# Shaping a nanobody against an Ensifer nodulation protein

The target is a nodulation protein from Ensifer, or possibly one domain of it: METQSRGGLKNDGLQAALRRFPDKPLRIRQLMLGSESFRGLCEDLALAERALATIDTFEADVREERRREFEELIVSLADELNQFLT

The starting binder is a 125-residue nanobody: QVQLVESGGGSVQAGGSLRLSCAASGRTFRYFAVAWFRQAPGKERENVAVIGGGSGKTYYAESVKGRFTISRDNAKNTVYLQMNSLKPEDTAVYYCAATIALAPDNVRPEDMNYWGQGTQVTVSS

Structure prediction before any mutation:
């Protein structure tokens, strides 16, 4: 597999933003190029979504607490992203 | 995106106490796991304590258990490391670092997404 992040935008962050805000693809791409804060939020969103998708890797006794935490995080990140996009 | 700034370092005599602070930007910080690391001259950076996002579960290195307490105040966007019963071997630069997903019991520097600048702690005999 080729090295990640070579000379360009992180693909996972961009895709996470496009999935969540499919009606604003041009603005998302502009912000990915011009705003480090926006890029960081998108990367955090992608990481939070991956953590939730792989929740079964957490020990059973904390799994539901971790699921709730990641769900709350995703909501908060989406709210911050929305502020960039409106 | 999160920015971290440590404070509270300084010089104390053995047996003394210090409280380090890690102040953060951003309203998602409360959901991040936060770790304190330290690095003494000529040694590798080592994890000292971890506090999880949300619930705030904690983990401590054996060398500091019972002496150090990590805590967080989400209203102030700040994580603290209370260091009691300090020993000369605790002398190091202390760094706070943050990440979203964290294995709780073996935290490495490469697992962290955000780093502070570090604060010096010096414990004299």
């Amino acid at each position: 597999m080729e090295t990640q992040s070579r000379g360009g935008l992180k693909n996972d962050g961009l895709q996470a933003a496009l999935r969540r805000f499919p009606d604003k693809p041009l603005r998302i791409r502009q912000l990915m190029l011009g705003s480090e804060s926006f890029r960081g939020l998108c990367e955090d969103l992608a990481l939070a979504e991956r953590a939730l998708a792989t929740i079964d890797t957490f020990e059973a006794d904390v799994r539901e607490e971790r699921r709730r935490e990641f769900e709350e995080l995703i909501v908060s990140l989406a709210d911050e992203l929305n502020q960039f996009l409106t | 995106q999160v920015q971290l700034v440590e404070s509270g370092g300084g010089s104390v005599q053995a047996g003394g106490s210090l409280r380090l602070s890690c102040a953060a930007s951003g309203r998602t910080f409360r959901y991040f796991a936060v770790a304190w690391f330290r690095q003494a001259p000529g040694k590798e950076r080592e994890n000292v304590a971890v506090i999880g996002g949300g619930s705030g579960k904690t983990y401590y290195a054996e060398s500091v258990k019972g002496r150090f307490t990590i805590s967080r105040d989400n209203a102030k966007n700040t994580v603290y490391l209370q260091m009691n019963s300090l020993k000369p071997e605790d002398t190091a630069v202390y760094y706070c670092a943050a990440t979203i997903a964290l294995a709780p019991d073996n935290v490495r520097p490469e697992d962290m997404n955000y780093w502070g600048q570090g604060t010096q702690v010096t414990v004299s005999s």

The site is largely helical, with acidic side chains around a hydrophobic patch. Binder Ile100, in the CDR3 loop, lies against target Asp44, Leu47, Ala48, Phe70 and Leu73. CDR1 reaches target Asp44 and the stretch from Glu72 to Glu80, while CDR2 meets target Val62 and Glu69. Numbering is sequential along each chain and follows no antibody scheme.

All structures and outcomes here are computed, and none has been checked by experiment. Each mutant is made from and compared with the reference, the best design so far.

## CDR1 and its CDR2 neighbours

Would Arg27 to His in CDR1 mature affinity? No, predicted affinity stays flat, and the starting design remains the reference. Arginine rests against target Glu80. Histidine keeps that contact and adds a hydrogen bond to target Ser76, with no evident benefit.

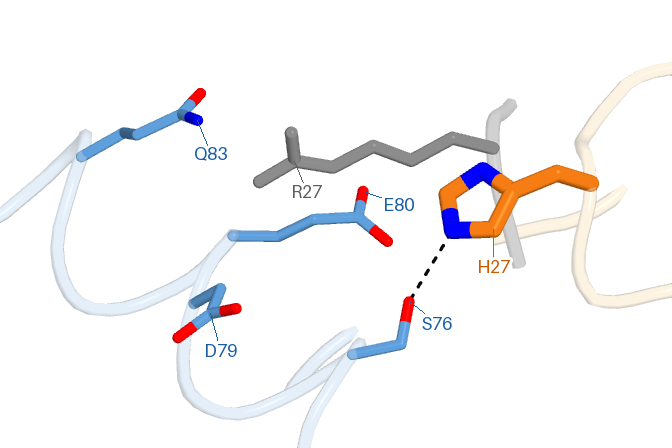
Arg27 to His, with the old side chain gray, the new one orange, and target Ser76, Asp79, Glu80 and Gln83 blue. Here and below, any dashes link polar atoms that lie close in one sampled model; the text follows the consensus of the predictions, so the two can differ.

Does the binder attach better after Arg27 to Ile? No, it is predicted to attach far less well. The mutant cannot be placed reliably, so its contacts are unknown. A branched hydrocarbon may be a poor partner for target Glu80, which arginine touches.

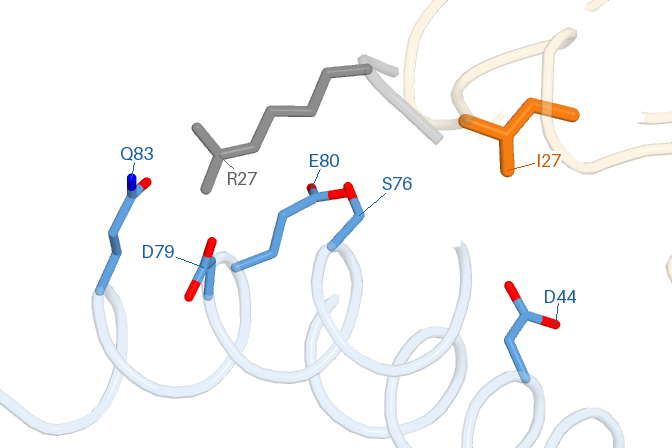
Arg27 to Ile, overlaid on the reference pose near target Ser76, Asp79 and Glu80.

What should we expect from Arg27 to Gly with Tyr31 to Phe, both in CDR1? Expect weaker binding. The pair removes the side chain that meets target Glu80 and the hydroxyl of the ring lying on target Glu72 and Leu73. No dependable arrangement emerges, and either mutation could be responsible.

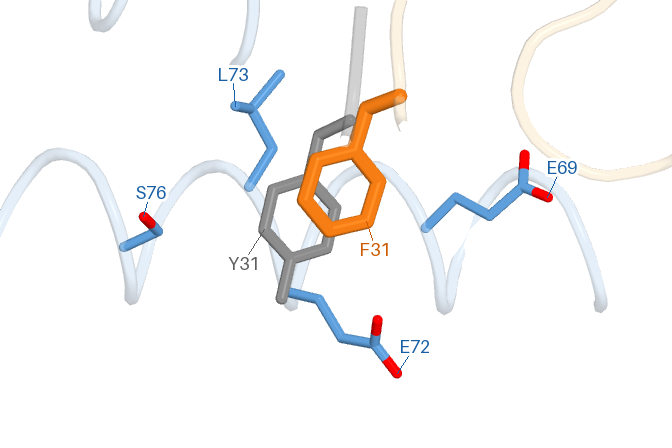
Tyr31 to Phe beside target Glu69, Glu72, Leu73 and Ser76.

Is Arg27 to Pro an affinity-maturing change? No, computed affinity is about the same, and the mutation is set aside. Proline touches target Glu80 as arginine does, suggesting that positive charge is dispensable here.

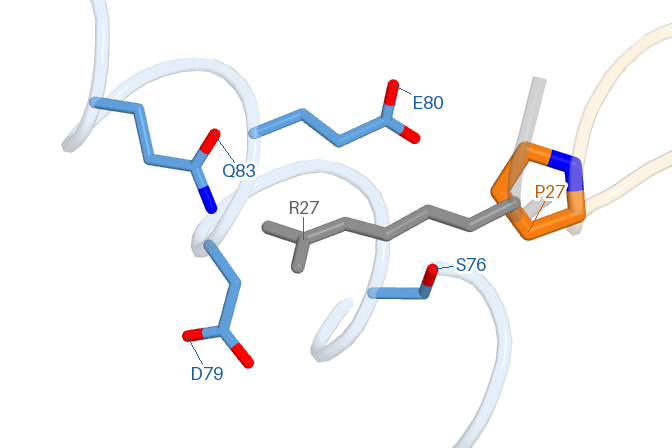
Arg27 to Pro near target Ser76, Asp79 and Glu80.

Do Arg27 to His and Tyr31 to Arg improve attachment? No, modelled attachment is far weaker, with no trustworthy placement. Since His27 alone is tolerated, suspicion falls on Arg31. Despite the acidic surroundings, a flexible, charged chain may poorly replace a ring against target Leu73.

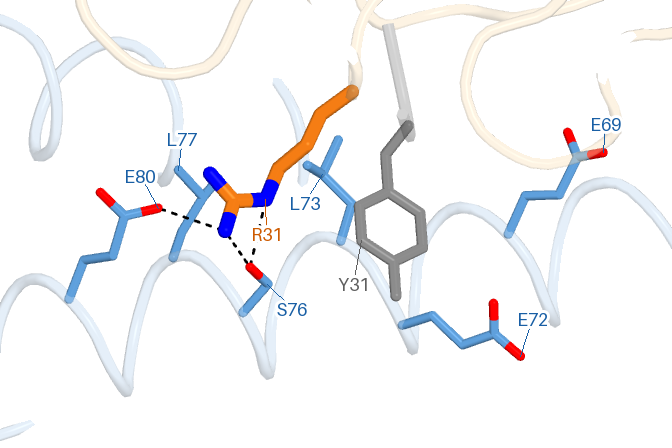
Tyr31 to Arg beside target Glu69, Glu72 and Leu73.

What happens if Tyr31 to Arg comes with Gly54 to Arg in CDR2? Binding is expected to weaken. The ring on target Glu72 and Leu73 is gone again, and a long side chain replaces a glycine that only grazes target Glu69. The geometry is too uncertain to explain why this loss is smaller than the previous one.

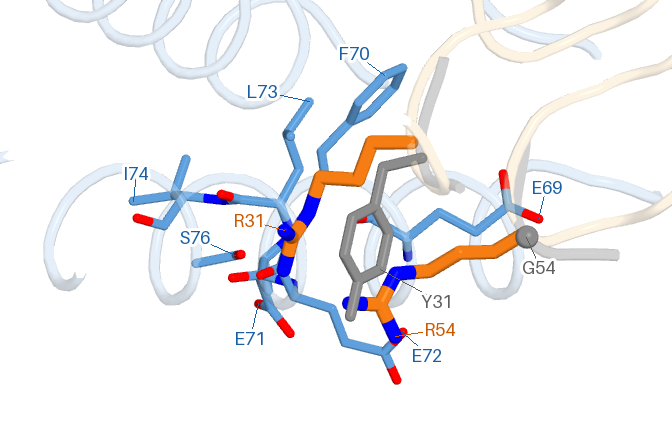
Tyr31 to Arg and Gly54 to Arg, overlaid on the reference pose near target Glu69, Glu72 and Leu73.

Would Phe32 to Ile in CDR1, with Gly53 to Tyr in CDR2, mature affinity? No, predicted affinity erodes. In the reference, Phe32 lies against target Asp44, and Gly53 brushes target Arg66 and Glu69. The new contacts are unresolved, but losing one ring or crowding in another could each cost something.

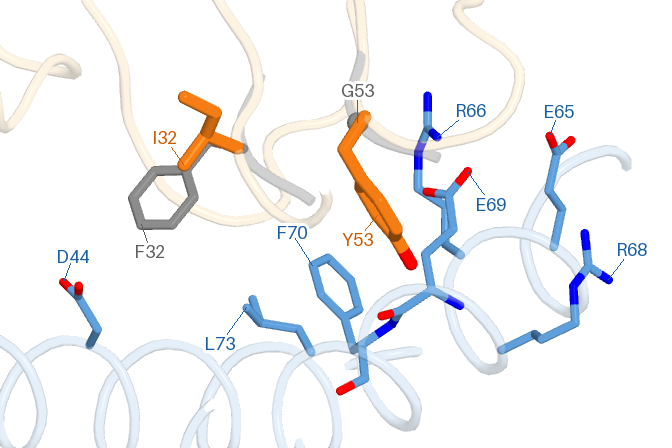
Phe32 to Ile and Gly53 to Tyr, overlaid on the reference pose near target Asp44, Arg66 and Glu69.

## The margins of CDR3

Does the binder hold on better after Asn106 to Arg? No, it is predicted to hold about as before. Neither side chain makes lasting contact with the target, so the added charge apparently finds no partner. Binder Gln1 also loses touch with target Ser37.

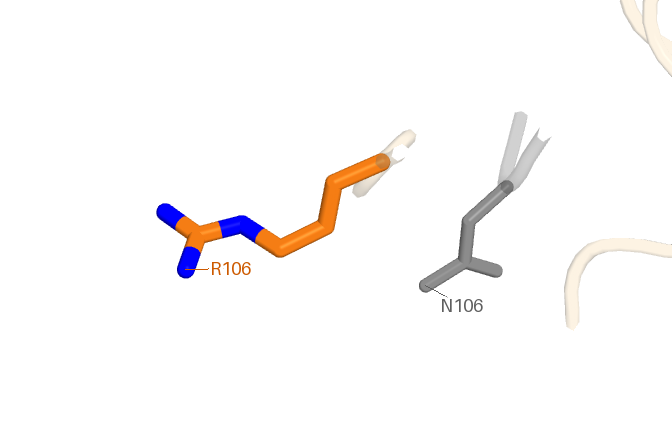
Asn106 to Arg, with no target residue close enough to draw.

What would you expect from Asn113 to Ile? Expect roughly unchanged binding. Isoleucine settles against target Leu47, which asparagine hardly reaches, and binder Arg27 gains a salt bridge to target Asp79. Both pairings make chemical sense, yet they bring no clear advantage, and the starting design remains the reference.

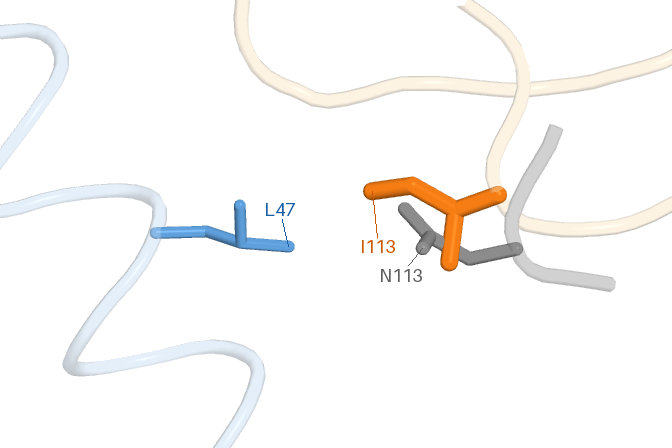
Asn113 to Ile beside target Leu47.

## CDR1 and CDR2 along the helical face

Do Thr28 to Val and Phe32 to Trp, both in CDR1, mature affinity? No, computed affinity falls, and the binding mode is unclear. Valine removes the hydroxyl from a residue touching target Leu73 and Leu77, while tryptophan enlarges the ring beside target Asp44. Their effects cannot be separated.

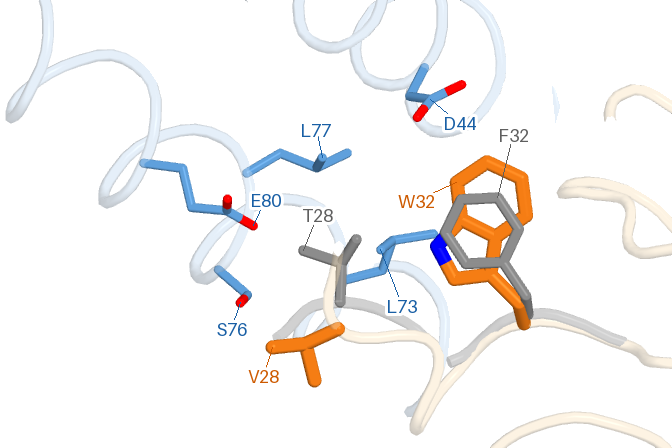
Thr28 to Val and Phe32 to Trp, overlaid on the reference pose near target Asp44, Leu73 and Leu77.

Is attachment better after Tyr31 to Trp and Gly54 to His? No, it is predicted to be poorer. Both add bulk, one where tyrosine meets target Glu72 and Leu73, the other where glycine skims target Glu69. Crowding is plausible, though there is no reliable structure to show it.

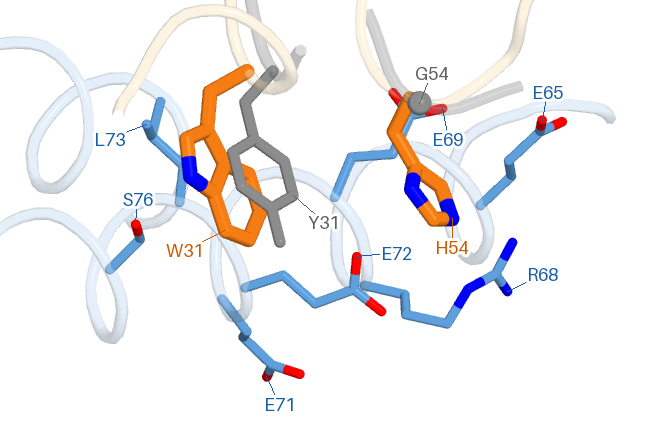
Tyr31 to Trp and Gly54 to His, overlaid on the reference pose near target Glu69, Glu72 and Leu73.

What should follow from Arg27 to Leu with Gly53 to His? Expect much weaker binding, with no settled orientation. Leucine near target Glu80 recalls the isoleucine mutant, while histidine adds a ring near target Arg66 and Glu69, as Tyr53 does. Either or both may be harmful.

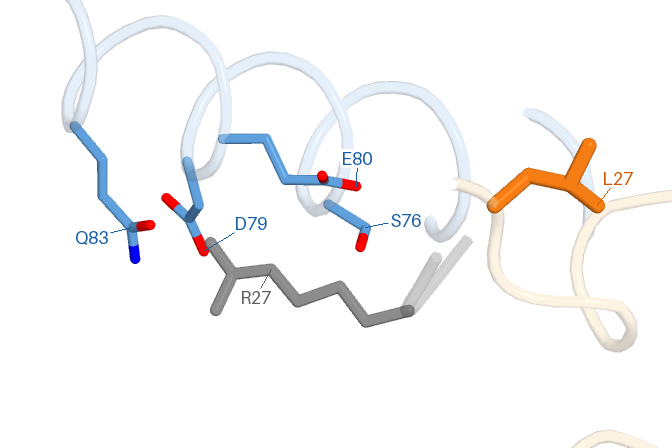
Arg27 to Leu, overlaid on the reference pose near target Ser76, Asp79 and Glu80.

## The hydrophobic patch and its rim

Would Phe32 to Tyr, with Ile100 to Leu in CDR3, mature affinity? Yes, predicted affinity improves, and this mutant becomes the reference. Tyr32 hydrogen-bonds to target Asp44, where phenylalanine simply rests. Leu100 keeps isoleucine's contacts with target Leu47, Ala48, Phe70 and Leu73 but leaves Asp44, perhaps a better setting for a hydrocarbon.

Elsewhere, binder Tyr31 gains a backbone hydrogen bond to target Arg66, and binder Asn113 meets target Leu47. Binder Gln1, Thr28 and Tyr31 lose contact with target Ser37, Leu77 and Glu72, respectively. Neither mutation can take sole credit.

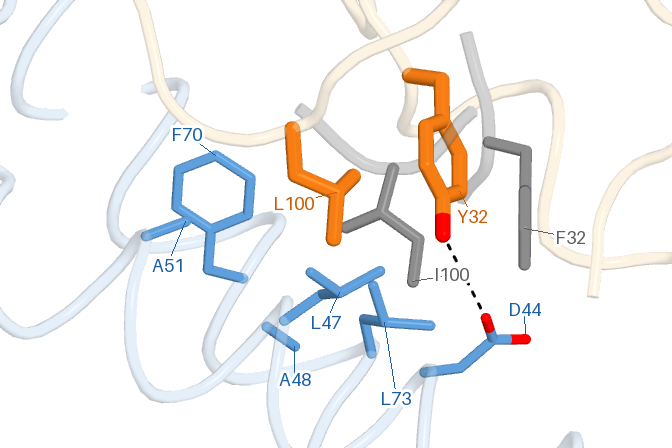
Phe32 to Tyr and Ile100 to Leu among target Asp44, Leu47, Ala48, Phe70 and Leu73.

Does the binder attach better after Tyr31 to Ala and Tyr32 to Phe? No, modelled attachment is far worse, and the complex is poorly defined. Alanine removes the ring now lying on target Glu69 and Leu73, while phenylalanine lacks the hydroxyl that bonds to target Asp44. This pair alone cannot show which loss matters more.

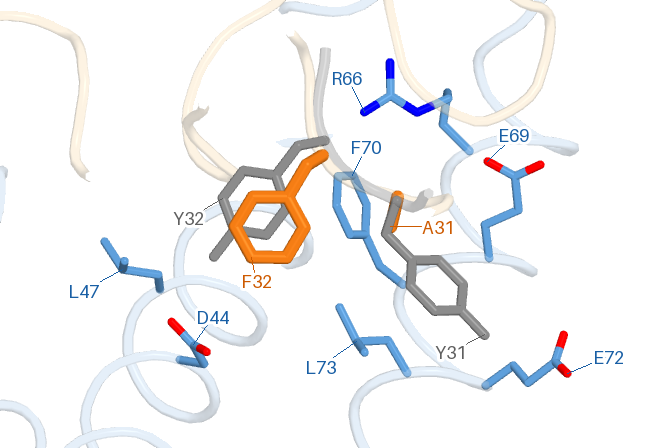
Tyr31 to Ala and Tyr32 to Phe near target Asp44, Arg66, Glu69 and Leu73.

What would you expect from Ala101 to Ser in CDR3? Expect stronger binding, making this the new reference. Alanine has no consistent contact, whereas serine touches target Ala51, and binder Arg30 gains a salt bridge to target Glu72. Serine shows no hydrogen bond to the target, so the benefit may come from a small shift in how the loops sit.

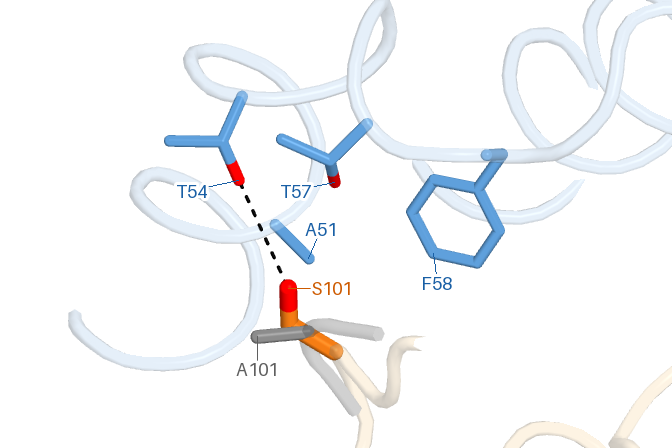
Ala101 to Ser near target Ala51, Thr54, Thr57 and Phe58.

Is Tyr32 to Phe, with Ala103 to Gln in CDR3, affinity-maturing? Yes, computed affinity rises, and both mutations enter the reference. Phe32 gives up the hydrogen bond and only brushes target Asp44. Gln103 just reaches target Thr57, where alanine has no regular partner. Binder Ser55 gains a backbone hydrogen bond to target Glu65, and binder Ser101 moves from target Ala51 to Phe58.

The gain may be indirect and cannot be assigned to one mutation. Still, the Tyr32 hydroxyl looks dispensable, which points to Ala31 as the likelier cause of the earlier large loss.

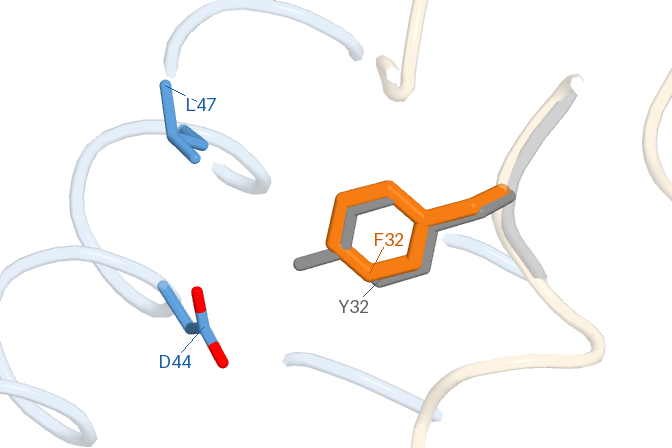
Tyr32 to Phe beside target Asp44 and Leu47.

Do Tyr31 to Glu and Leu100 to Asn help the binder attach? No, it is predicted to attach far less well, and no credible placement emerges. In the reference, Tyr31 lies along target Glu69, Glu72 and Leu73 and hydrogen-bonds to Glu72, while Leu100 covers the hydrophobic patch. Glutamate probably repels those acids, and polar asparagine may suit the patch poorly, but their shares are unknown.

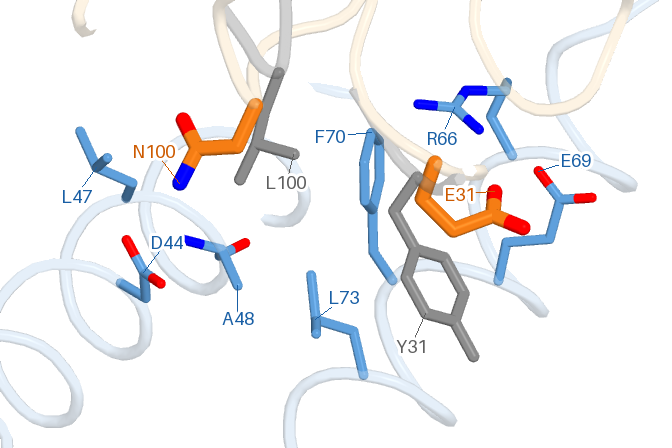
Tyr31 to Glu and Leu100 to Asn, overlaid on the reference pose near target Leu47, Glu69, Phe70 and Leu73.

What should we expect from Thr28 to Ser, with Tyr114 to Arg in CDR3? Expect much weaker binding, so the reference stands. Arg114 replaces tyrosine's hydrogen bond to target Asp44 with salt bridges to target Glu43 and Asp44 and a hydrogen bond to the backbone of target Gly40. Ser28 only grazes target Asp44 and Leu73, whereas threonine sits against Leu73.

Binder Ser101 regains target Ala51, but binder Gln1 loses its backbone hydrogen bond to target Asp44, and binder Arg30 and Tyr31 lose their polar links to target Glu72. The new charge pairs may come at the expense of the wider fit.

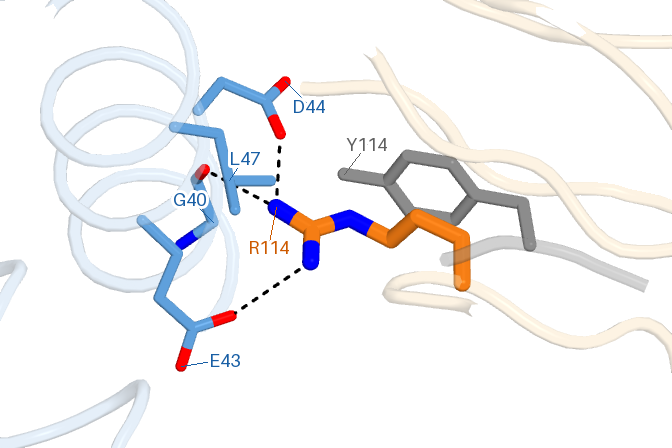
Tyr114 to Arg beside target Gly40, Glu43, Asp44 and Leu47.

## The whole interface

The best design carries Ile100 to Leu, Ala101 to Ser and Ala103 to Gln, with position 32 back at Phe: QVQLVESGGGSVQAGGSLRLSCAASGRTFRYFAVAWFRQAPGKERENVAVIGGGSGKTYYAESVKGRFTISRDNAKNTVYLQMNSLKPEDTAVYYCAATLSLQPDNVRPEDMNYWGQGTQVTVSS

It is predicted to bind far better than the start, with moderate confidence in the modelled interface.

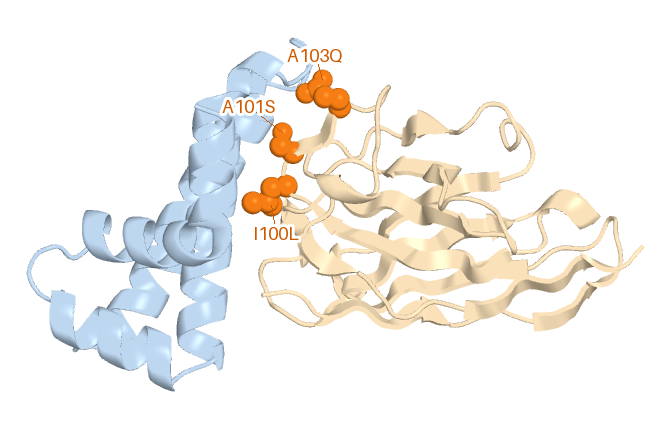
The final complex, with the target pale blue, the binder pale orange and side chains that differ from the start as orange spheres.

The predictions favor a hydrophobic centre with a polar rim. At the centre, they favor an aliphatic side chain such as leucine at binder position 100, against target Leu47, Ala48, Phe70 and Leu73, and tyrosine at binder position 31, along target Glu69, Glu72 and Leu73. Every replacement of that tyrosine fares worse, though always alongside another mutation.

Around the rim, the favored design has a small serine at 101 against target Phe58, Thr28 on target Leu73, and Tyr114 hydrogen-bonded to target Asp44. Its basic residues meet the acids: binder Arg27 pairs with target Glu80, binder Arg30 with target Glu72, and binder Lys57 with target Glu59 and Asp61.

The predictions argue against isoleucine at binder position 27 and, more tentatively because the mutations come in pairs, against charge at 31, polarity at 100 and bulk at Gly53 or Gly54. They also discourage adding arginine merely because the target is acidic, since no mutant that does so improves predicted binding.